# Side-chain replacements in a minibinder against a Leptospira DUF488 protein

The target was a DUF488 domain-containing protein from Leptospira, and the sequence used may represent a single domain.

Target sequence: MKVYTSYFANVRKLPEHIVPISIARYARYWKGQKYFPLAPDADTLKMPLEEYTDRFLTKLSKLSVETVILELGILSEGKDFALLCYEKPGDFCHRRLVAEWIEEKTGIKIEEYKAEKQEETKQPNLL

Starting 64-residue minibinder: MIENLDAEDLADIVVDFDVKFKDANGKLYDGNTMEDIKKSGDKEKFKEAKAAFIAYVMEDDDNQ

Backbone model:
């Protein structure tokens, strides 16, 4: 089970074996899997970046990484998965803080998914 | 932050997920509207569309 980060505008380019899971607080249009324990709280989103980061890291410190990985694995049905938020790679997004937190706690390496021409492989499980 | 969403990514989201939303004046945005704004390069129309999108996703999540 490999773990990635990605963003909503890149979802159609993910291969079908990578389950997209939203960790955004606000994504009403998203009909796939969601995992709100990894989403910033509404008041955190209003904070300047330094306070945002401190508040979000405090939220993560109260979570069991073991429980988080288990619950994400249930949502992905044991497949590989990608944690989603809005920002392009290189811009700040809490998905990077989550990736670093999981890597620190478990040694699991989490990278931003680099898209290739994979949209042709996306189809088999939609029948 | 959703505020950093650019025109290409906003259009991709609206098209890929078939999102339809209205601003406070009742102007409808959909995939066609977002493609037109993206292709035109009209910065003012993009700012208006993005503000409407942000309000849409935040308001509806809070009200569900």
């Amino acid at each position: 089970m490999k773990v990635y980060t990605s963003y909503f505008a890149n979802v159609r380019k993910l291969p079908e074996h990578i389950v997209p899971i939203s960790i955004a607080r606000y994504a009403r249009y998203w009909k796939g899997q969601k995992y709100f324990p990894l989403a910033p709280d509404a008041d955190t989103l209003k904070m300047p970046l330094e306070e945002y980061t401190d508040r979000f890291l405090t939220k993560l410190s109260k979570l069991s990484v073991e429980t988080v990985i288990l619950e994400l694995g249930i949502l992905s049905e044991g497949k590989d998965f990608a944690l989603l938020c809005y920002e392009k790679p290189g811009d700040f997004c809490h998905r990077r803080l989550v990736a670093e937190w999981i890597e620190e706690k478990t040694g699991i390496k989490i990278e931003e998914y680099k898209a290739e021409k994979q949209e042709e492989t996306k189809q088999p499980n939609l029948l | 932050m959703i505020e950093n969403l650019d025109a290409e990514d906003l259009a991709d989201i609206v098209v890929d997920f078939d999102v339809k939303f209205k601003d406070a004046n009742g102007k409808l945005y959909d995939g066609n509207t977002m493609e037109d704004i993206k292709k035109s390069g009209d910065k003012e129309k993009f700012k208006e569309a993005k503000a409407a999108f942000i309000a849409y996703v935040m308001e509806d999540d809070d009200n569900q």

The site combined aromatic residues of the target (F8, Y26, Y29, W30 and Y86) with basic ones (R12, R28 and K88). All structures, and all judgments of whether binding rose, fell or held, were computed rather than measured. Each mutant was made from and compared with the best design so far, called the parent sequence. Replacement positions refer to the binder.

## The binder's N-terminal loop and helix 3

The first mutant carried I to F at position 2, a loop site against target Y86, and Y to W at position 56, a helix 3 site against target R28. It was probably a far better binder and became the parent sequence. F2 stayed on Y86, while W56 hydrogen-bonded to the R28 backbone and also reached target Y29. Binder M1 shifted toward target Y26 and Y86, and binder N4 met target D91. Larger aromatic surfaces plausibly suited these partners, although neither replacement was tested alone.

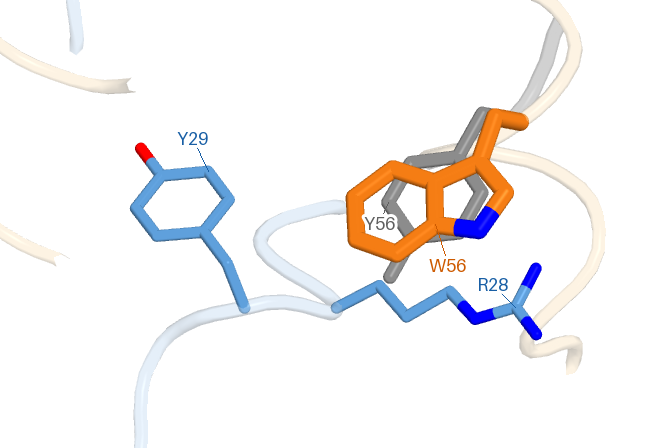
Y to W at binder position 56 beside R28 and Y29, with the old side chain gray, the new one orange and target residues blue. Each close-up shows one of several predicted models, with close polar atoms joined by dashes; some don't hold up in repeat predictions, and the text doesn't count them.

D to G at position 6 removed a salt bridge to target K88, and F to Y at position 53 altered a ring resting on target Y29. With these swapped in, the binder ended up far weaker in the prediction. No reliable docking emerged, so the lost charge and an awkwardly placed hydroxyl remained only possible explanations.

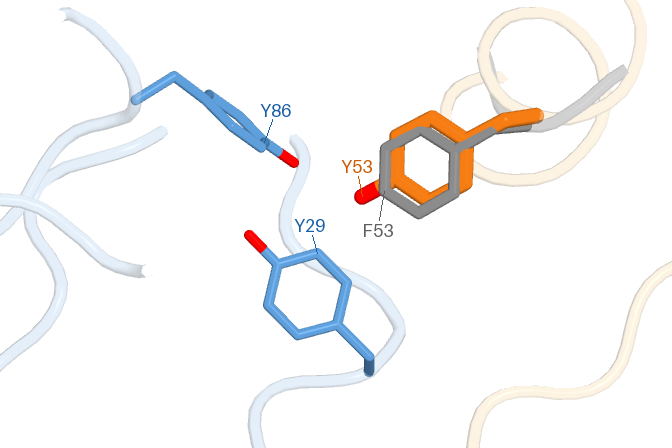
F to Y at binder position 53, with target Y29 and Y86.

N to Y at position 4, beside target D91, accompanied E to K at position 59, which in the parent sequence formed a salt bridge with target R28. Predicted recognition of the target was much poorer. Y4 touched target E87 and D91, while K59 only grazed R28. A positive charge near arginine, or extra bulk in the loop, may have been unfavorable.

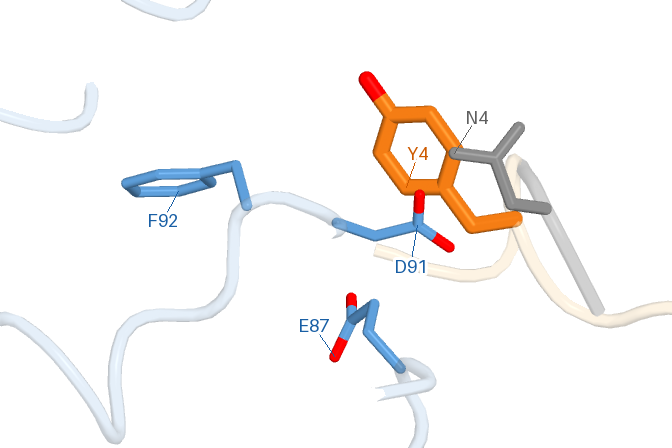
N to Y at binder position 4, with target E87, D91 and F92.

## Contacts with the target's aromatic residues

F to N at position 2 removed the ring against target Y86. F to Y at position 17 altered a helix 1 residue nestled among target F8, V11, Y29 and W30. This mutant was probably a far worse binder. N2 held no lasting contact, and Y17 hydrogen-bonded to the F8 backbone but lost V11. Both replacements added polarity where nonpolar contact was apparently preferred.

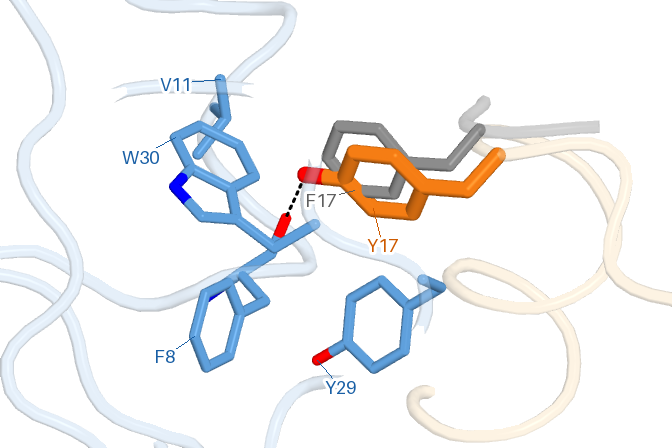
F to Y at binder position 17, with target F8, V11, Y29 and W30.

I to A at position 13 shortened a side chain touching target F8, A9, Y29 and Y86, while M to I at position 58 changed a contact with target Y26. The swap left a much weaker predicted binder, with no dependable placement on the target. Alanine may have left a cavity, and branched isoleucine may have fitted helix 3 poorly.

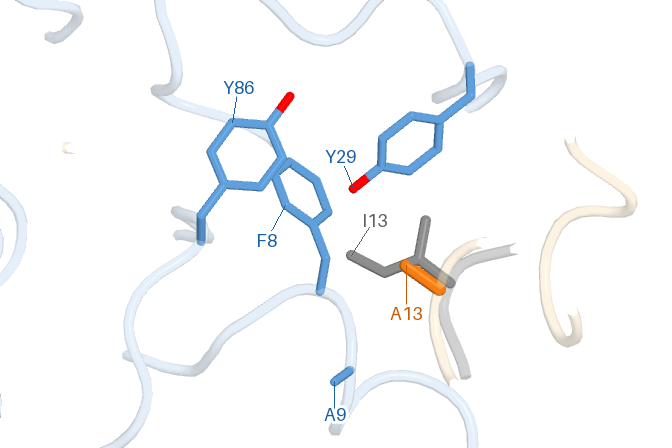
I to A at binder position 13, with target F8, A9, Y29 and Y86.

F to L at position 2, against target Y86, was paired with E to R at position 8, which only brushed target K88. Modelled recognition was poorer. L2 retained Y86 and R8 found no stable partner, while binder M1 returned toward target Y52 and E87. The aromatic ring may have helped position the terminus, though the charge reversal could also have contributed.

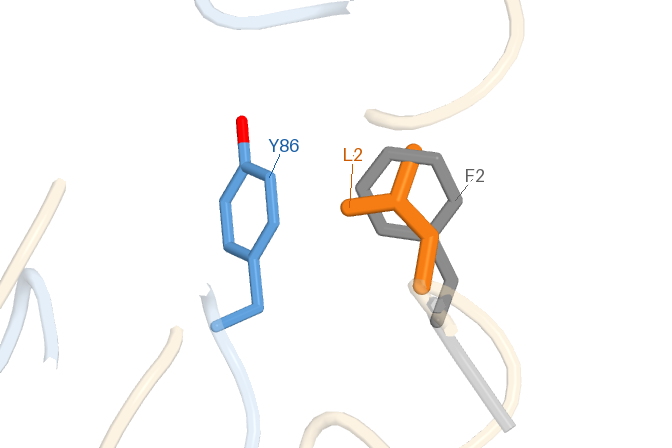
F to L at binder position 2, with target Y86.

Another mutant combined F to W at position 53, against target Y29, with V to K at position 57, which lay along target Y26, A27, R28 and Y29. It was likely a much worse binder. W53 kept Y29, but K57 retained only Y26. Lysine probably matched this loop less well than compact valine, and brought positive charge near R28.

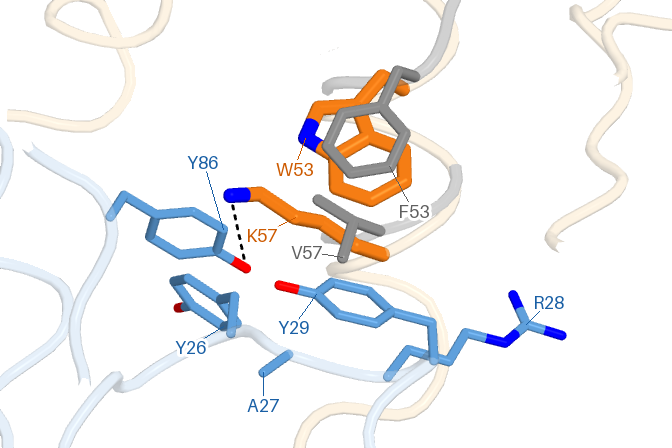
V to K at binder position 57 and F to W at position 53, with target Y26, A27, R28, Y29 and Y86.

F to Y at position 53, against target Y29, was next combined with W to F at position 56, which had contacted target R28 and Y29. The resulting binder was predicted to be far weaker, and its orientation was uncertain. Phenylalanine lacked the indole NH available for hydrogen bonding, but Y53, shared with an earlier poorly docked mutant, was also suspect.

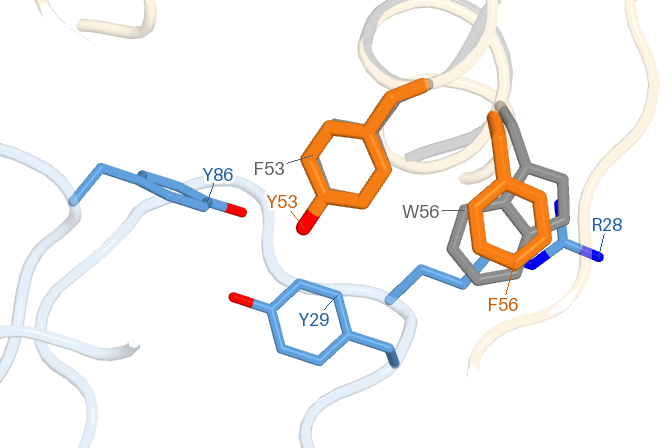
W to F at binder position 56 and F to Y at position 53, with target R28, Y29 and Y86.

M to Y at position 1 changed a residue touching target Y26, L45 and Y86, and F to M at position 17 removed the ring among target F8, V11, Y29 and W30. Computed recognition fell sharply. Y1 kept only L45, whereas M17 preserved the same neighbors. The terminus may have needed a flexible side chain, or position 17 a flat one.

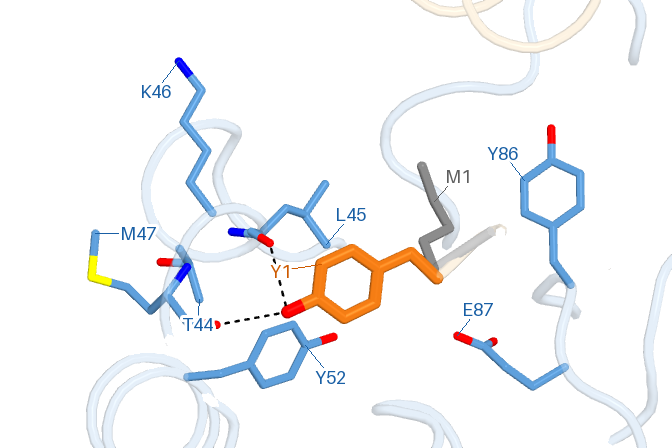
M to Y at binder position 1, with target residues including L45, Y52, Y86 and E87.

## Helix 1 and the surrounding contacts

D to M at position 9 and D to E at position 16 altered salt bridges to target K88 and R12, respectively. The mutant was probably a far worse binder. M9 touched target Y7, A9 and K88, and E16 still touched R12, but both bridges were gone. Keeping the charge at position 16 was apparently insufficient when the side chain was longer.

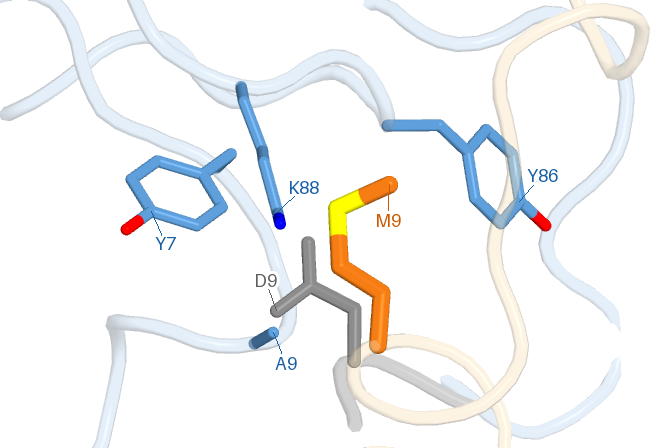
D to M at binder position 9, with target Y7, A9, Y86 and K88.

D to E at position 6 and D to N at position 16 also changed partners of target K88 and R12. Swapping them in gave a far weaker binder in the model. E6 lost its salt bridge and approached the like-charged target D91, while N16 formed a hydrogen bond to R12 in place of the ion pair. Both effects plausibly reduced electrostatic attraction.

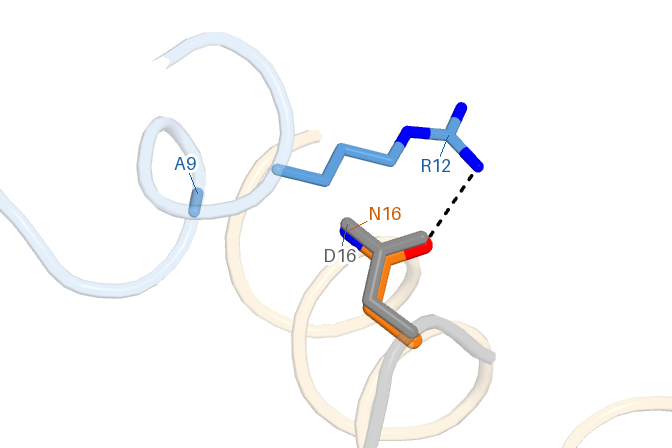
D to N at binder position 16, with target A9 and R12.

F to P at position 17 and F to D at position 53 removed rings that both contacted target Y29. Predicted recognition was far poorer, and no trustworthy complex was obtained. Proline could have disrupted helix 1, while aspartate placed a charge in an aromatic environment.

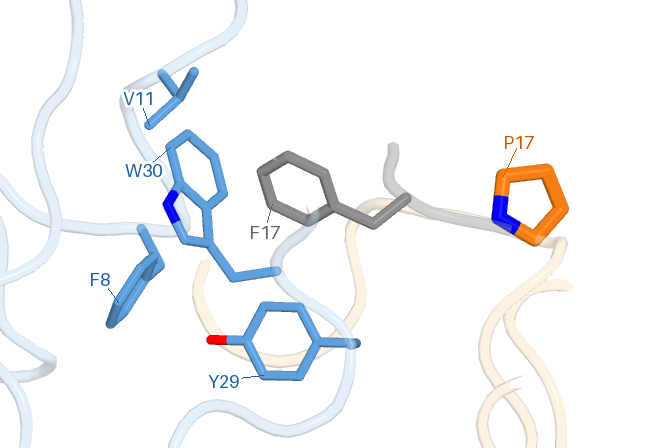
F to P at binder position 17, laid onto the earlier design's pose, with target F8, V11, Y29 and W30.

F to I at position 2 restored the original residue against target Y86, alongside N to K at position 32, a helix 2 site without a persistent target contact. This was probably a worse binder. I2 kept Y86 and K32 remained unengaged, but binder M1 left target Y26 and Y86, and binder N4 left target D91. The resemblance to the leucine mutant suggested that F2 organized the loop, although an indirect effect of K32 was not excluded.

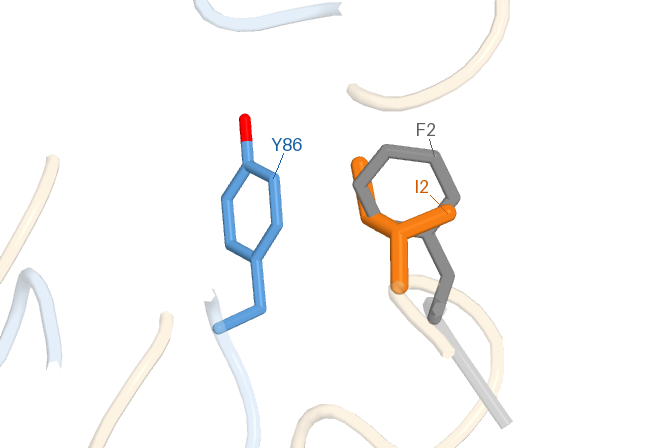
F to I at binder position 2, with target Y86.

D to E at position 16, the partner of target R12, was combined with F to S at position 53, against target Y29. The binder ended up with much weaker predicted binding and no well-defined docking. Serine may have left a gap beside Y29, and glutamate had already failed to form the R12 bridge in another mutant.

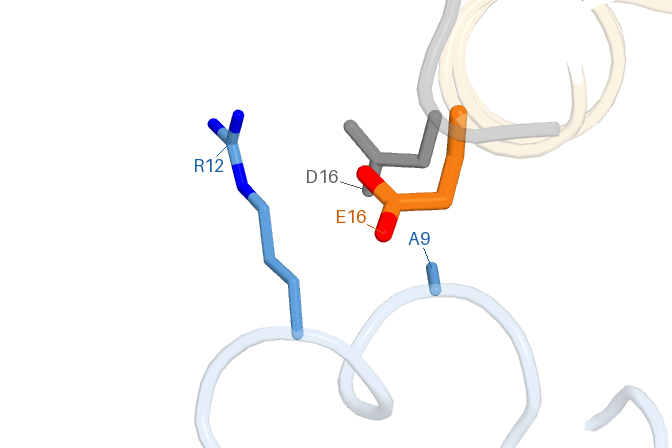
D to E at binder position 16, with target A9 and R12.

F to Y at position 2, against target Y86, accompanied D to M at position 16, which had been bridged to target R12. Recognition was expected to be much poorer. Y2 kept Y86 and hydrogen-bonded to the backbone of target Y26, while binder M1 lost both residues. M16 touched R12 without pairing with its charge, a loss the new hydrogen bond may not have offset.

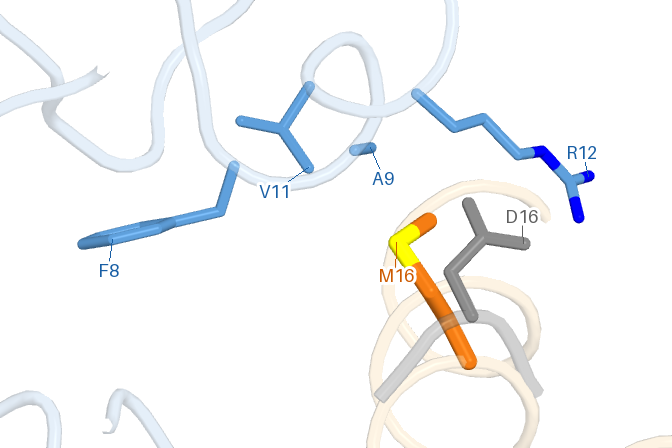
D to M at binder position 16, with target F8, A9, V11 and R12.

I to L at position 13 and F to L at position 17 changed adjacent helical turns that both contacted target F8 and Y29. The mutant was likely a far worse binder. L13 lost target A9, and L17 lost target V11. Since both remained hydrophobic, side-chain shape appeared to matter here.

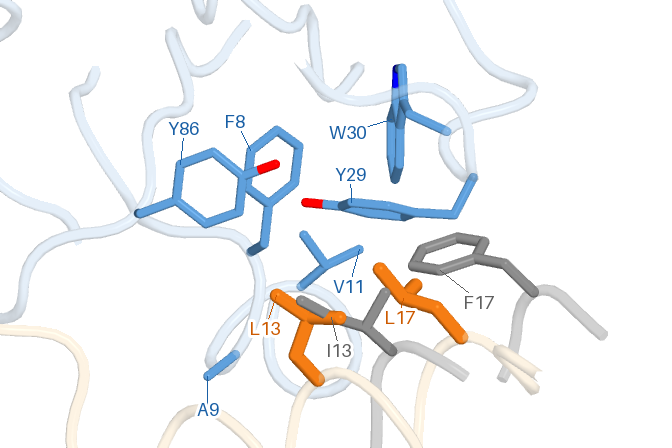
I to L at binder position 13 and F to L at position 17, with target F8, A9, V11, Y29, W30 and Y86.

D to I at position 12, beside target A9, was paired with E to L at position 59, which had been bridged to target R28. The swap produced a stronger predicted binder, which became the parent sequence. I12 touched both A9 and target R12, while binder I13 lost A9 and L59 made only glancing contact with R28. Isoleucine plausibly suited the alanine methyl group and the arginine's aliphatic stem, although its effect was not isolated. The position 59 bridge was dispensable in this combination.

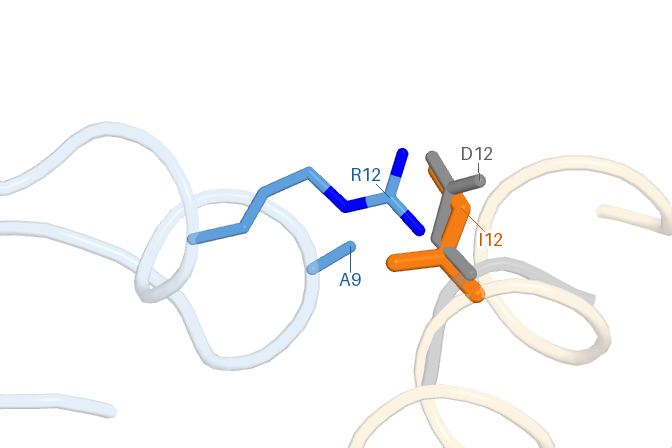
D to I at binder position 12, with target A9 and R12.

F to L at position 2, against target Y86, was combined with D to P at position 9, which had touched target A9 and formed a salt bridge with target K88. Modelled recognition was far poorer. L2 kept Y86, but P9 lost K88 and scarcely reached A9. Binder I12 lost target R12, and binder D6 neared the acidic target D91. Proline may have distorted helix 1 as well as removing its charge pair.

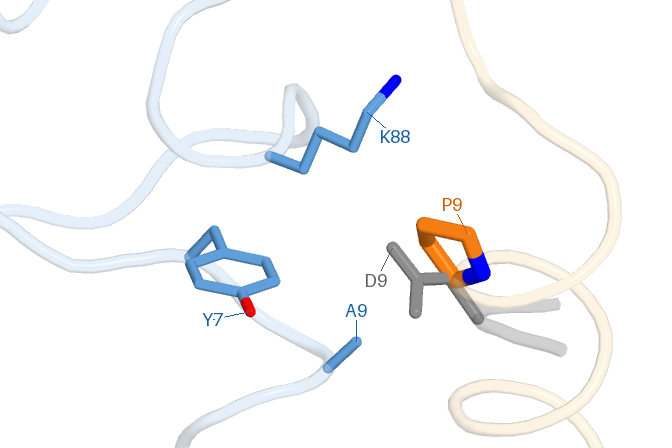
D to P at binder position 9, with target Y7, A9 and K88.

## The interface as a whole

The best design carried I to F at position 2, D to I at position 12, Y to W at position 56 and E to L at position 59. It was predicted to bind far better than the starting design, with a confidently modelled interface.

Final sequence: MFENLDAEDLAIIVVDFDVKFKDANGKLYDGNTMEDIKKSGDKEKFKEAKAAFIAWVMLDDDNQ

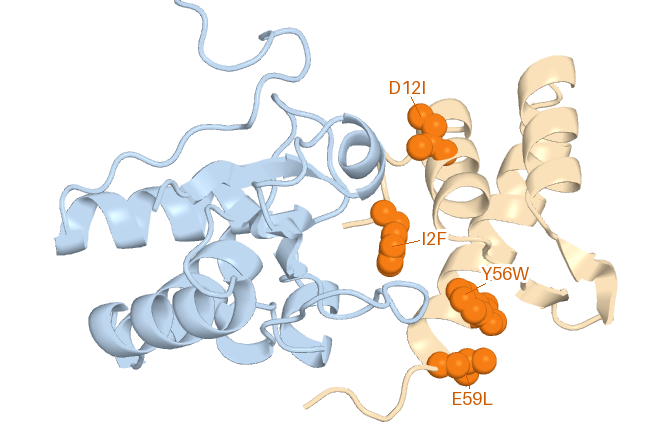
The final complex, with the target pale blue, the binder pale orange and side chains differing from the start as orange spheres.

Because replacements came in pairs, individual preferences remained inferences. The predictions favored a closely fitted hydrophobic center, with binder I13, F17 and F53 around target Y29 and compact V57 along the target's Y26 to Y29 loop. They also favored F2 against target Y86, W56 against target R28 and Y29, and nonpolar I12 beside target A9 and R12. Short acidic side chains were preferred at binder positions 6 and 9 for target K88, and at position 16 for target R12, whereas position 59 tolerated leucine.

The predictions argued against lengthening or neutralizing those aspartates, placing lysine near target R28, introducing proline into helix 1, or changing the shape or polarity of the central hydrophobic residues.